Side-chain swaps in a minibinder for basic phospholipase A2 BP-II

A binder at this site must cover greasy side chains while accommodating the charged ones beside them. The target, basic phospholipase A2 BP-II from the pit viper Protobothrops flavoviridis, presents aliphatic and aromatic groups among lysine, arginine and aspartate residues, spread over helices and loops. The binder is a 66-residue miniprotein that meets this surface with two helices.

Target sequence: SLVQLWKMIFQETGKEAAKNYGLYGCNCGVGRRGKPKDATDSCCYVHKCCYKKVTGCNPKMDSYSYSWKNKAIVCGEKNPPCLKQVCECDKAVAICLRENLGTYNKKYTIYPKPFCKKADTC

Starting binder sequence: NNGSPPTRAEKRRIMRQIEATEARLEEIAAILAFQAGQLTERQRRALEDERDRLIDRLSRLIMALQ

In silico complex, binder last:
């Protein structure tokens, strides 16, 4: 679910997701798509593409099981297949955002959508 | 507020409020980026204050999904 995604982002990055990633660039945030501005934005673009492959459940509303073990996100073994896919999409973006903290750009934290070019297809 | 997890209908309502909050934040960002020279200092500060309140609202709405 959306709440688990935001928790995973905090677990990986140490940053609150609403403030730091809720409207970042062209792709970070609910309902946002566009040509990525940077590596952080590209993480969110890939995440939206990851969700597009999911069928049979609602990635934003349906809750999966996961744990934090040895400073790593572990998606639960008992998840239905659709929710395991969602959990893995969310794990991947949280890690990607952490890996790209070095180029996080504050000018993109709240980025105006009209500046965004059309995204390539997934 | 009552300690019960939200129902699926309540989650849908909260999601719509998140989307509306993000839409207004995007509108404010566009005004500040494209129309800065047309704003008084008071108008600019009012938009910035509204933006800051909406970021706080976004955080609360996401927490309400738990």

Nothing here is measured: all structures and binding effects are computed predictions. Each step makes one swap in the parent, meaning the best design so far, and is compared with it.

Is the E26Y variant a weaker or stronger partner for the target? Apparently neither, by prediction, so the parent stays. In binder helix 1, Glu26 lies against the target's Leu23 and Lys113 and forms salt bridges with Arg32 and Lys113. Tyrosine keeps the packing but gives up both bridges. Either the charge pairs add little, or the ring makes up for their loss.

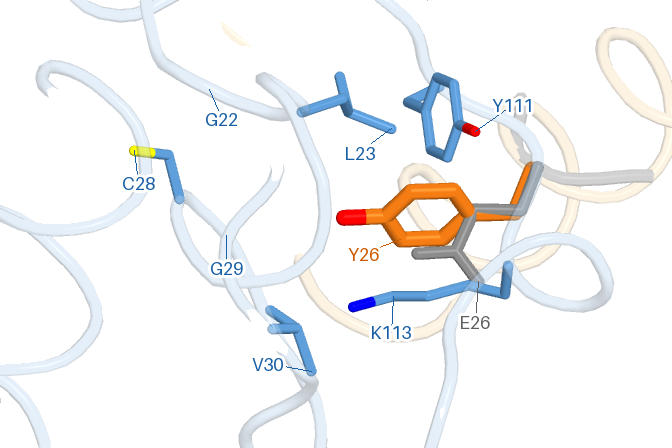
E26Y, with the old side chain in gray, the new one in orange and target residues, including Leu23, Val30 and Lys113, in blue. In every panel, a dashed line is a polar contact in that particular model; some don't hold up in repeat predictions, and the text doesn't count them.

Does the L65G variant lose affinity for the target? Yes, predicted affinity is lost, and the swap is dropped. Leu65, at the end of binder helix 2, rests against the target's Leu2 and Val3. The glycine variant cannot be placed reliably on the target, so any explanation is tentative, but glycine both removes a hydrophobic side chain and tends to destabilize helices.

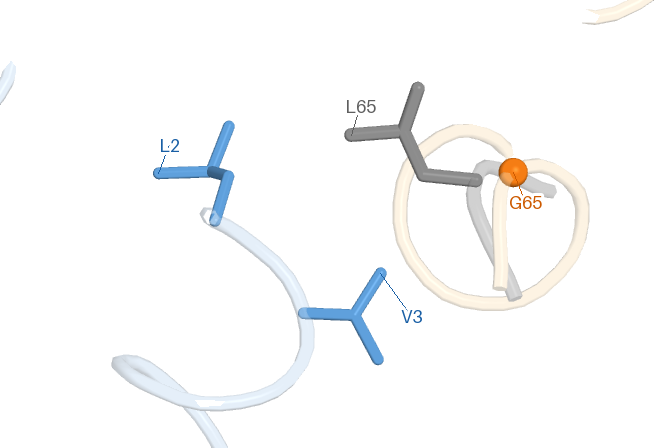
L65G beside the target's Leu2 and Val3.

Could Q66W cost the binder some of its grip on the target? Yes, the modelled grip loosens greatly. Gln66, the binder's last residue, sits just beyond helix 2 and touches the target's Val3. With tryptophan, no dependable bound arrangement emerges. The large ring may be hard to fit here, even beside a hydrophobic partner, and glutamine stays.

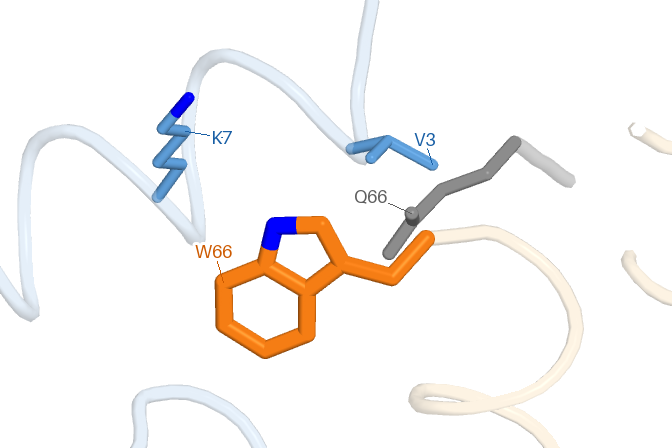
Q66W with the target's Val3 and Lys7.

Judge the I62Y variant: does binding to the target drop? Yes, predicted binding drops sharply, leaving the parent unchanged. Ile62 in binder helix 2 leans on the target's Trp6. Two aromatic rings can pair well, but the tyrosine variant's position on the target is uncertain. Its longer, rigid side chain may need more room than this spot offers.

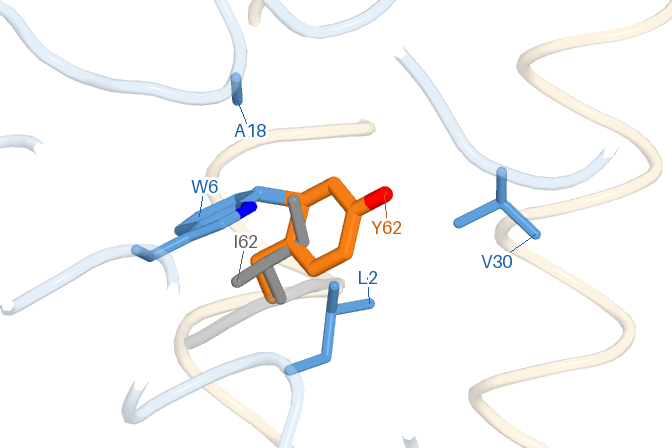
I62Y among the target's Leu2, Trp6, Ala18 and Val30.

Is the L25F variant a weaker or stronger partner? Much weaker, the prediction suggests, so leucine stays. Leu25 in binder helix 1 meets the target's Leu23, one aliphatic chain against another. Phenylalanine is also hydrophobic, which points to size or shape as the trouble, although there is no trustworthy model of the new complex to confirm this.

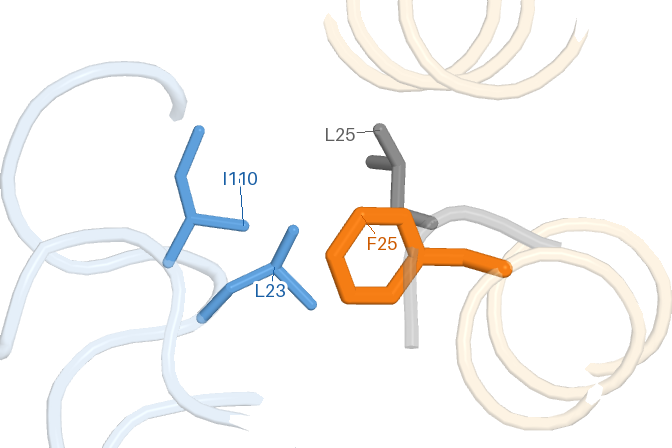
L25F near the target's Leu23 and Ile110.

Does the I62V variant lose affinity for the target? No, it gains predicted affinity and becomes the parent. Where isoleucine touches only the target's Trp6, the smaller valine nestles among Leu2, Val3 and Trp6. Elsewhere, binder Lys11 gains a hydrogen bond to the backbone of target Met61, while binder Leu58 loses touch with target Ala18. Removing one carbon may let helix 2 settle more snugly into this hydrophobic patch.

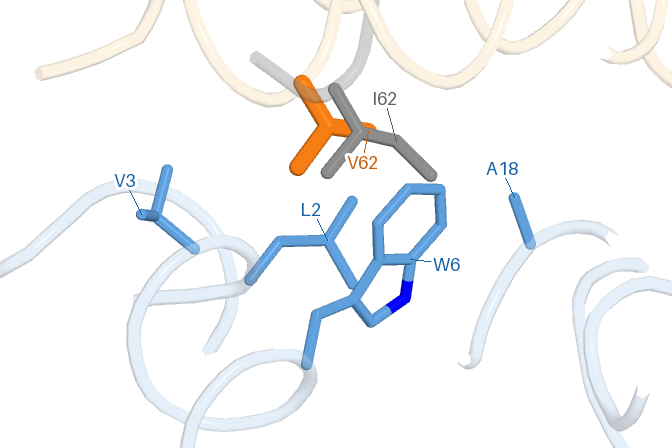
I62V with the target's Leu2, Val3, Trp6 and Ala18.

Could L58F cost the binder some of its grip? Yes, the computed grip loosens a great deal, and the swap is set aside. In the parent, Leu58 of helix 2 lies against the target's Trp6. Phenylalanine keeps that contact and also reaches target Ala18 and Gly22. The added contacts do not explain the decline, though a stiff ring might fit here only with strain.

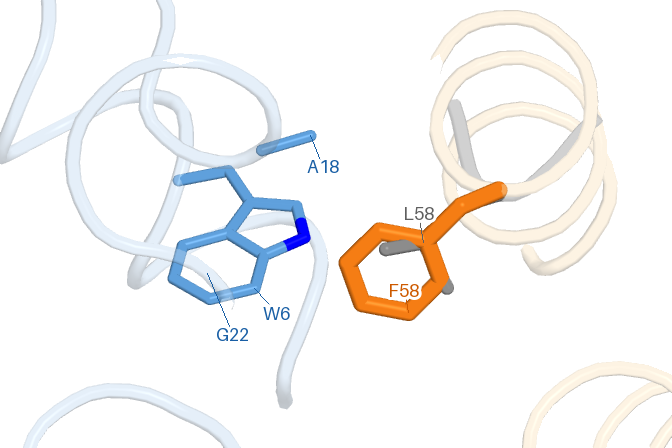
L58F beside the target's Trp6, Ala18 and Gly22.

Judge the L58W variant: does binding drop? Yes, it is predicted to drop steeply, so Leu58 remains. Tryptophan trades leucine's contact with target Trp6 for Gly22 and Leu23, and the binder shifts. Binder Glu22 gains a salt bridge to target Lys113, and binder Glu26 meets target Pro112. However, binder Arg8 lets go of target Met61 and Asp62, and binder Lys11 loses its hydrogen bond to the Met61 backbone. The bulky ring seems to disturb even distant parts of the interface.

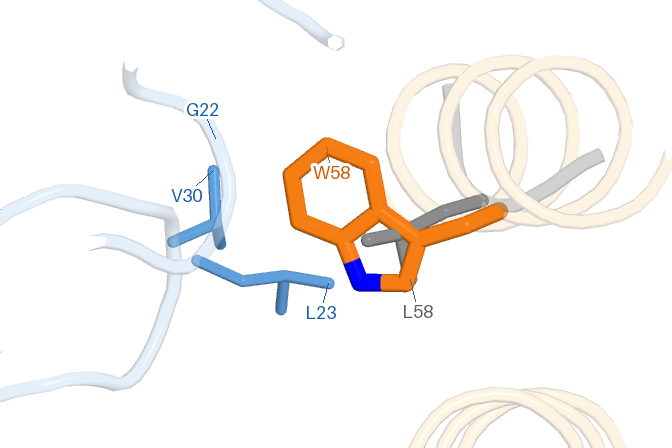
L58W, with the old binder laid onto the new pose, near the target's Gly22, Leu23 and Val30.

Is the E22L variant a weaker or stronger partner for the target? Weaker, it appears from the model, and the parent stands. Glu22 in binder helix 1 rests on the target's Val30, whereas leucine meets target Gly22 and Leu23 as the binder changes position. Binder Met15 and Ile18 now reach target Trp6, and binder Glu26 hydrogen-bonds to the backbone of target Lys113. The links from binder Arg8 and Lys11 to the target's Met61 and Asp62 loop disappear, which may outweigh those gains.

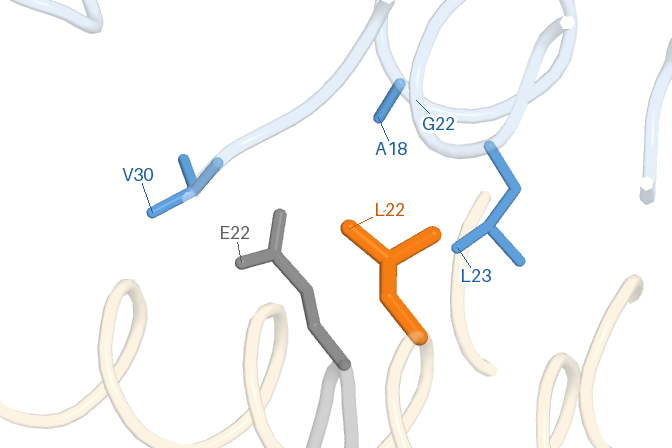
E22L among the target's Ala18, Gly22, Leu23 and Val30.

Does the I55K variant lose affinity? Yes, a large loss is predicted, and the swap is discarded. Ile55 in binder helix 2 lies along the target's Lys19, whose long carbon chain can serve as a nonpolar surface. The lysine variant has no reliable placement. A plausible cause is that it replaces a hydrophobic contact with a positive charge beside another positive charge.

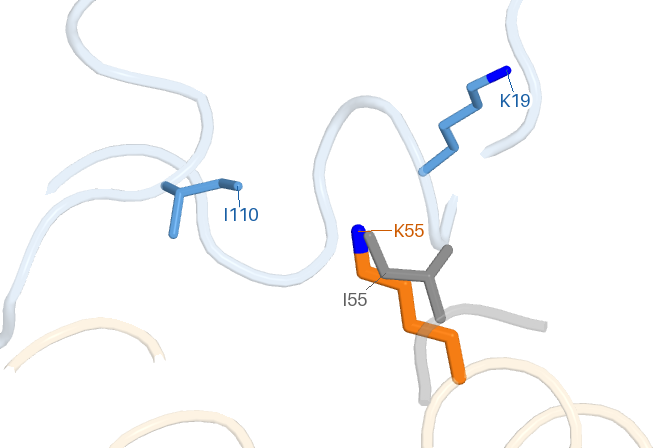
I55K next to the target's Lys19 and Ile110.

Could M15W cost the binder some of its grip on the target? Yes, the expected grip is far looser, so methionine stays. Met15 in binder helix 1 fits against the target's Lys60 and Met61, while tryptophan touches Lys60 and Leu2. Binder Ala33 gains target Pro112, but binder Arg8, Lys11 and Arg12 all lose their contacts with Met61. Flexible methionine probably follows this target loop better than a broad ring can.

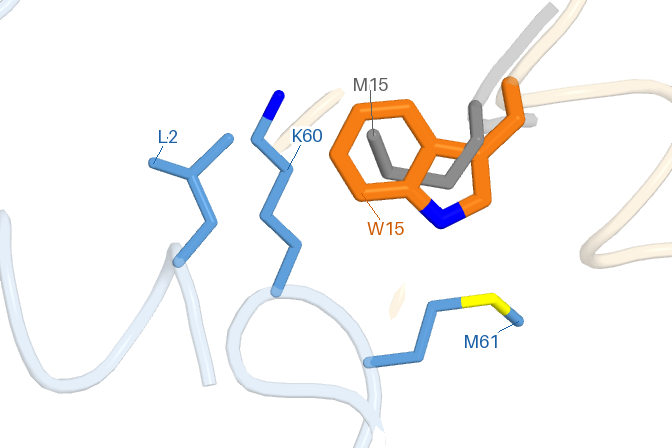
M15W with the target's Leu2, Lys60 and Met61.

Judge the I55F variant: does binding to the target drop? No, predicted binding climbs, and I55F/I62V becomes the parent. Isoleucine touches only the target's Lys19, whereas phenylalanine spreads across Ala18, Lys19, Leu23 and Ile110. Binder Ala33 also picks up target Pro112. This patch appears wide enough for a ring to cover nonpolar surface that isoleucine leaves open.

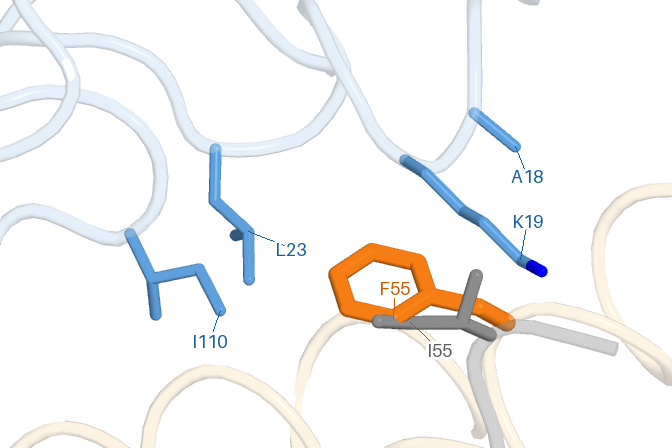
I55F among the target's Ala18, Lys19, Leu23 and Ile110.

Is the F55Q variant a weaker or stronger partner? Far weaker, by prediction, so Phe55 is kept. Glutamine only grazes the target's Lys19 and Ile110 and gives up the ring's contacts with Ala18 and Leu23. A new contact between binder Ala29 and target Pro112 evidently does not compensate. Together with the lysine result, this suggests that position 55 needs a sizeable hydrophobic surface.

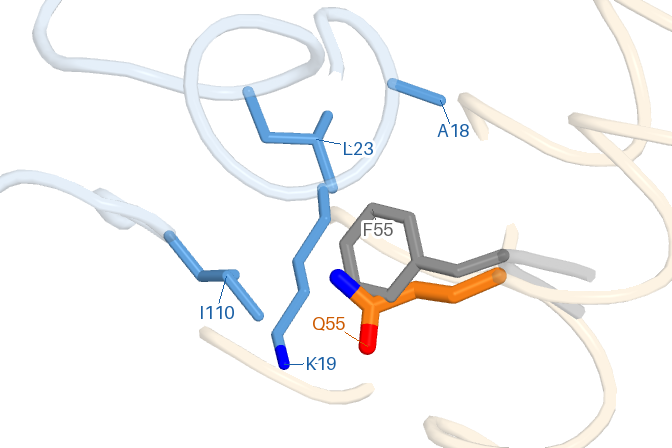
F55Q with the target's Ala18, Lys19, Leu23 and Ile110.

Does the R8Y variant lose affinity for the target? No, computed affinity is about preserved, and the parent stays. Arg8, early in binder helix 1, lies against the target's Met61 and forms a salt bridge with Asp62. Tyrosine keeps the Met61 contact and hydrogen-bonds to target Asn58 and Asp62. Each offers a nonpolar stretch with a polar tip, which may be why they serve about equally.

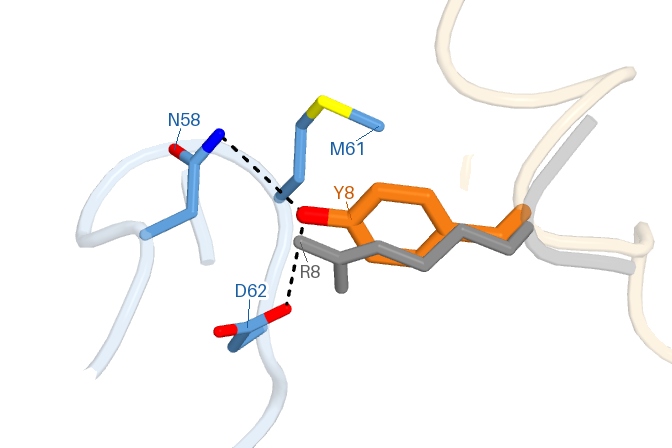
R8Y beside the target's Asn58, Met61 and Asp62.

Could R51V cost the binder some of its grip? No, the modelled grip stays much as before, and the swap is not carried forward. Arg51 in binder helix 2 rests against the target's Ile110, which the shorter valine only brushes. Since thinning this contact changes so little, it probably bears little of the load.

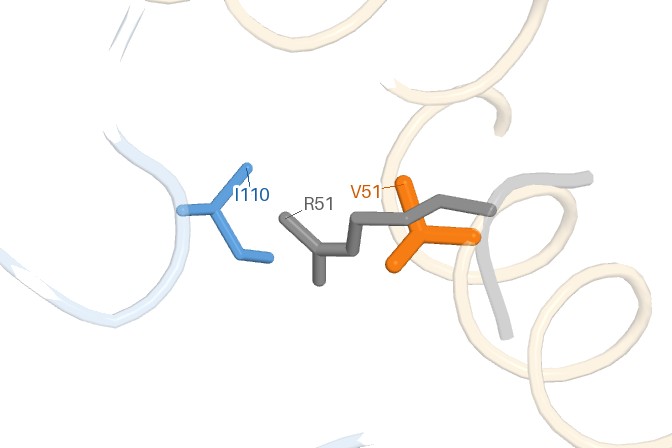
R51V near the target's Ile110.

Judge the L58M variant: does binding drop? No, predicted binding holds steady, and the parent keeps leucine. Methionine touches the target's Trp6 as leucine does, and binder Glu22 gains a hydrogen bond to the backbone of target Val30. Set beside the phenylalanine and tryptophan results, this suggests that position 58 suits a medium-sized hydrophobic chain without a ring.

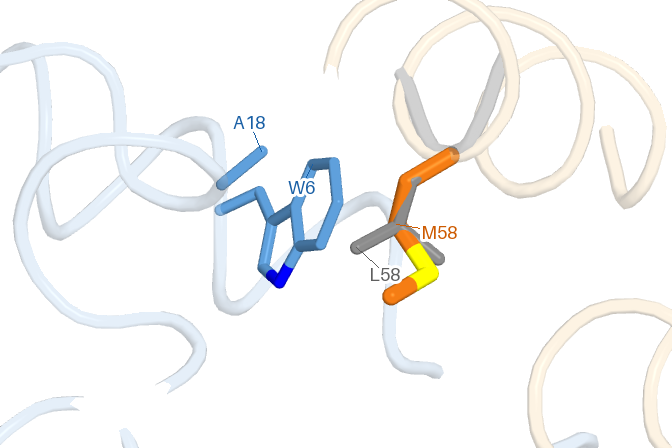
L58M with the target's Trp6 and Ala18.

Is the E22I variant a weaker or stronger partner for the target? Stronger, the model indicates, and the swap joins the parent. Isoleucine keeps glutamate's contact with the target's Val30, and binder Glu26 gains packing against target Lys113. A nonpolar side chain is a natural neighbor for valine, yet leucine at this position lowers predicted binding in an earlier parent. Shape may therefore matter too, since isoleucine branches closer to the backbone, though the different parents blur the comparison.

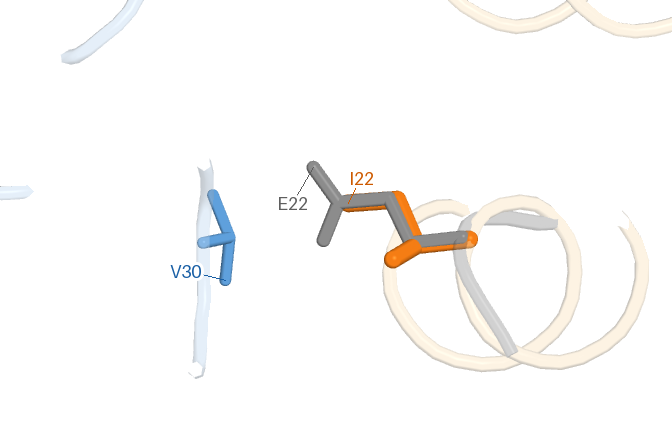
E22I beside the target's Val30.

Does the K11R variant lose affinity? No, expected affinity is essentially preserved, and lysine stays. Lys11 in binder helix 1 donates a hydrogen bond to the backbone of the target's Met61, while arginine merely skims Met61 and Ser63. That bond seems to be worth little on its own, perhaps because water can satisfy the same groups.

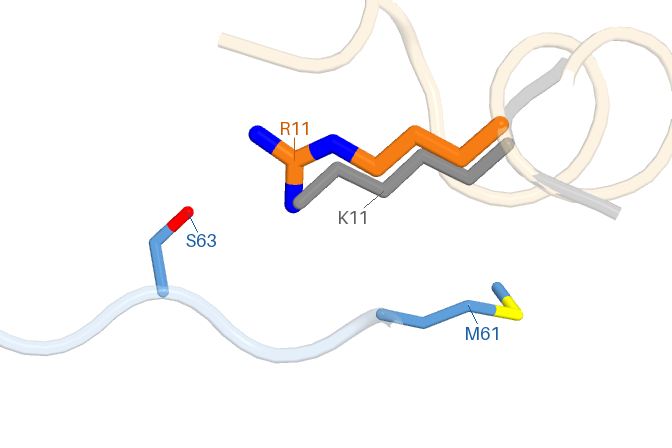
K11R near the target's Met61 and Ser63.

Could V62R cost the binder some of its grip on the target? Yes, the predicted grip loosens severely, so valine is retained. Arginine still touches the target's Val3 and Trp6 and adds a salt bridge to Glu16, but it leaves Leu2. Binder Met15 picks up target Leu2 and binder Leu58 reaches target Ala18, while binder Arg8, Lys11 and Arg12 all part from target Met61. As with tyrosine, a long side chain here probably keeps the binder from seating well.

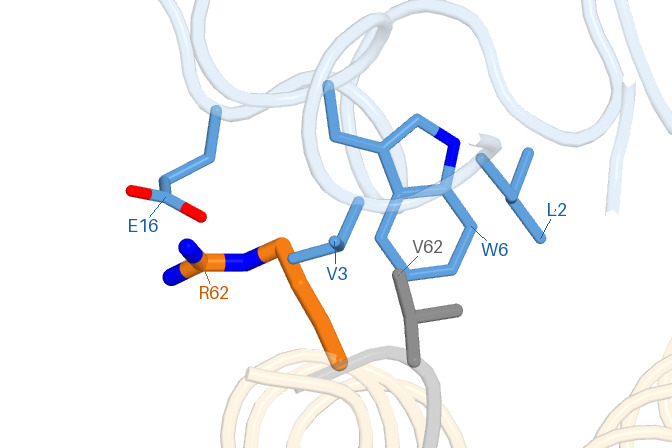
V62R among the target's Leu2, Val3, Trp6 and Glu16.

The best design of the series is E22I/I55F/I62V. It is predicted to bind far better than the start, and its interface is modelled with confidence.

Final binder sequence: NNGSPPTRAEKRRIMRQIEATIARLEEIAAILAFQAGQLTERQRRALEDERDRLFDRLSRLVMALQ

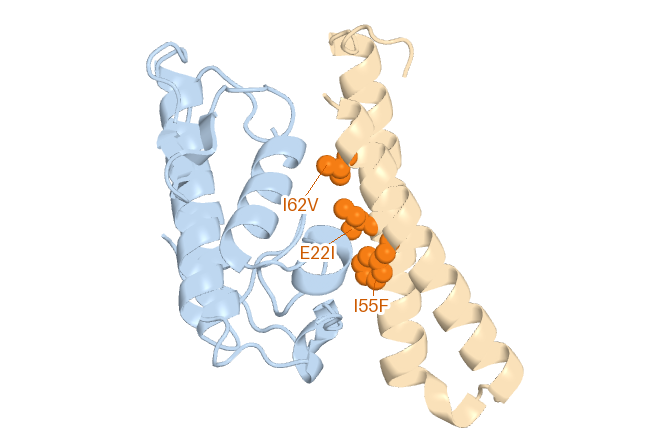
The whole final complex, with the target in pale blue, the binder in pale orange and the side chains changed by E22I/I55F/I62V as orange spheres.

The predictions favor hydrophobic side chains sized to each patch of this target. On binder helix 2, that means a broad ring at position 55 to cover target Ala18, Lys19, Leu23 and Ile110, leucine or methionine at 58 against target Trp6, and a small valine at 62 among target Leu2, Val3 and Trp6. Binder Leu65 is worth keeping beside target Val3. On helix 1, they favor Met15 against target Lys60 and Met61, Ile22 against target Val30, and Leu25 against target Leu23. The binder's Ala33 and Phe34 cover the area around target Phe115, but remain untested.

The charged binder positions 8, 11, 26 and 51 each tolerate the one swap tried, although every variant in which Arg8 and Lys11 both leave target Met61 fares worse. The predictions argue against larger rings at binder positions 15, 25, 58 and 66, long side chains at 62, polar ones at 55, leucine at 22 and glycine at 65. They favor a close fit that keeps both helices seated over extra bulk or an added salt bridge.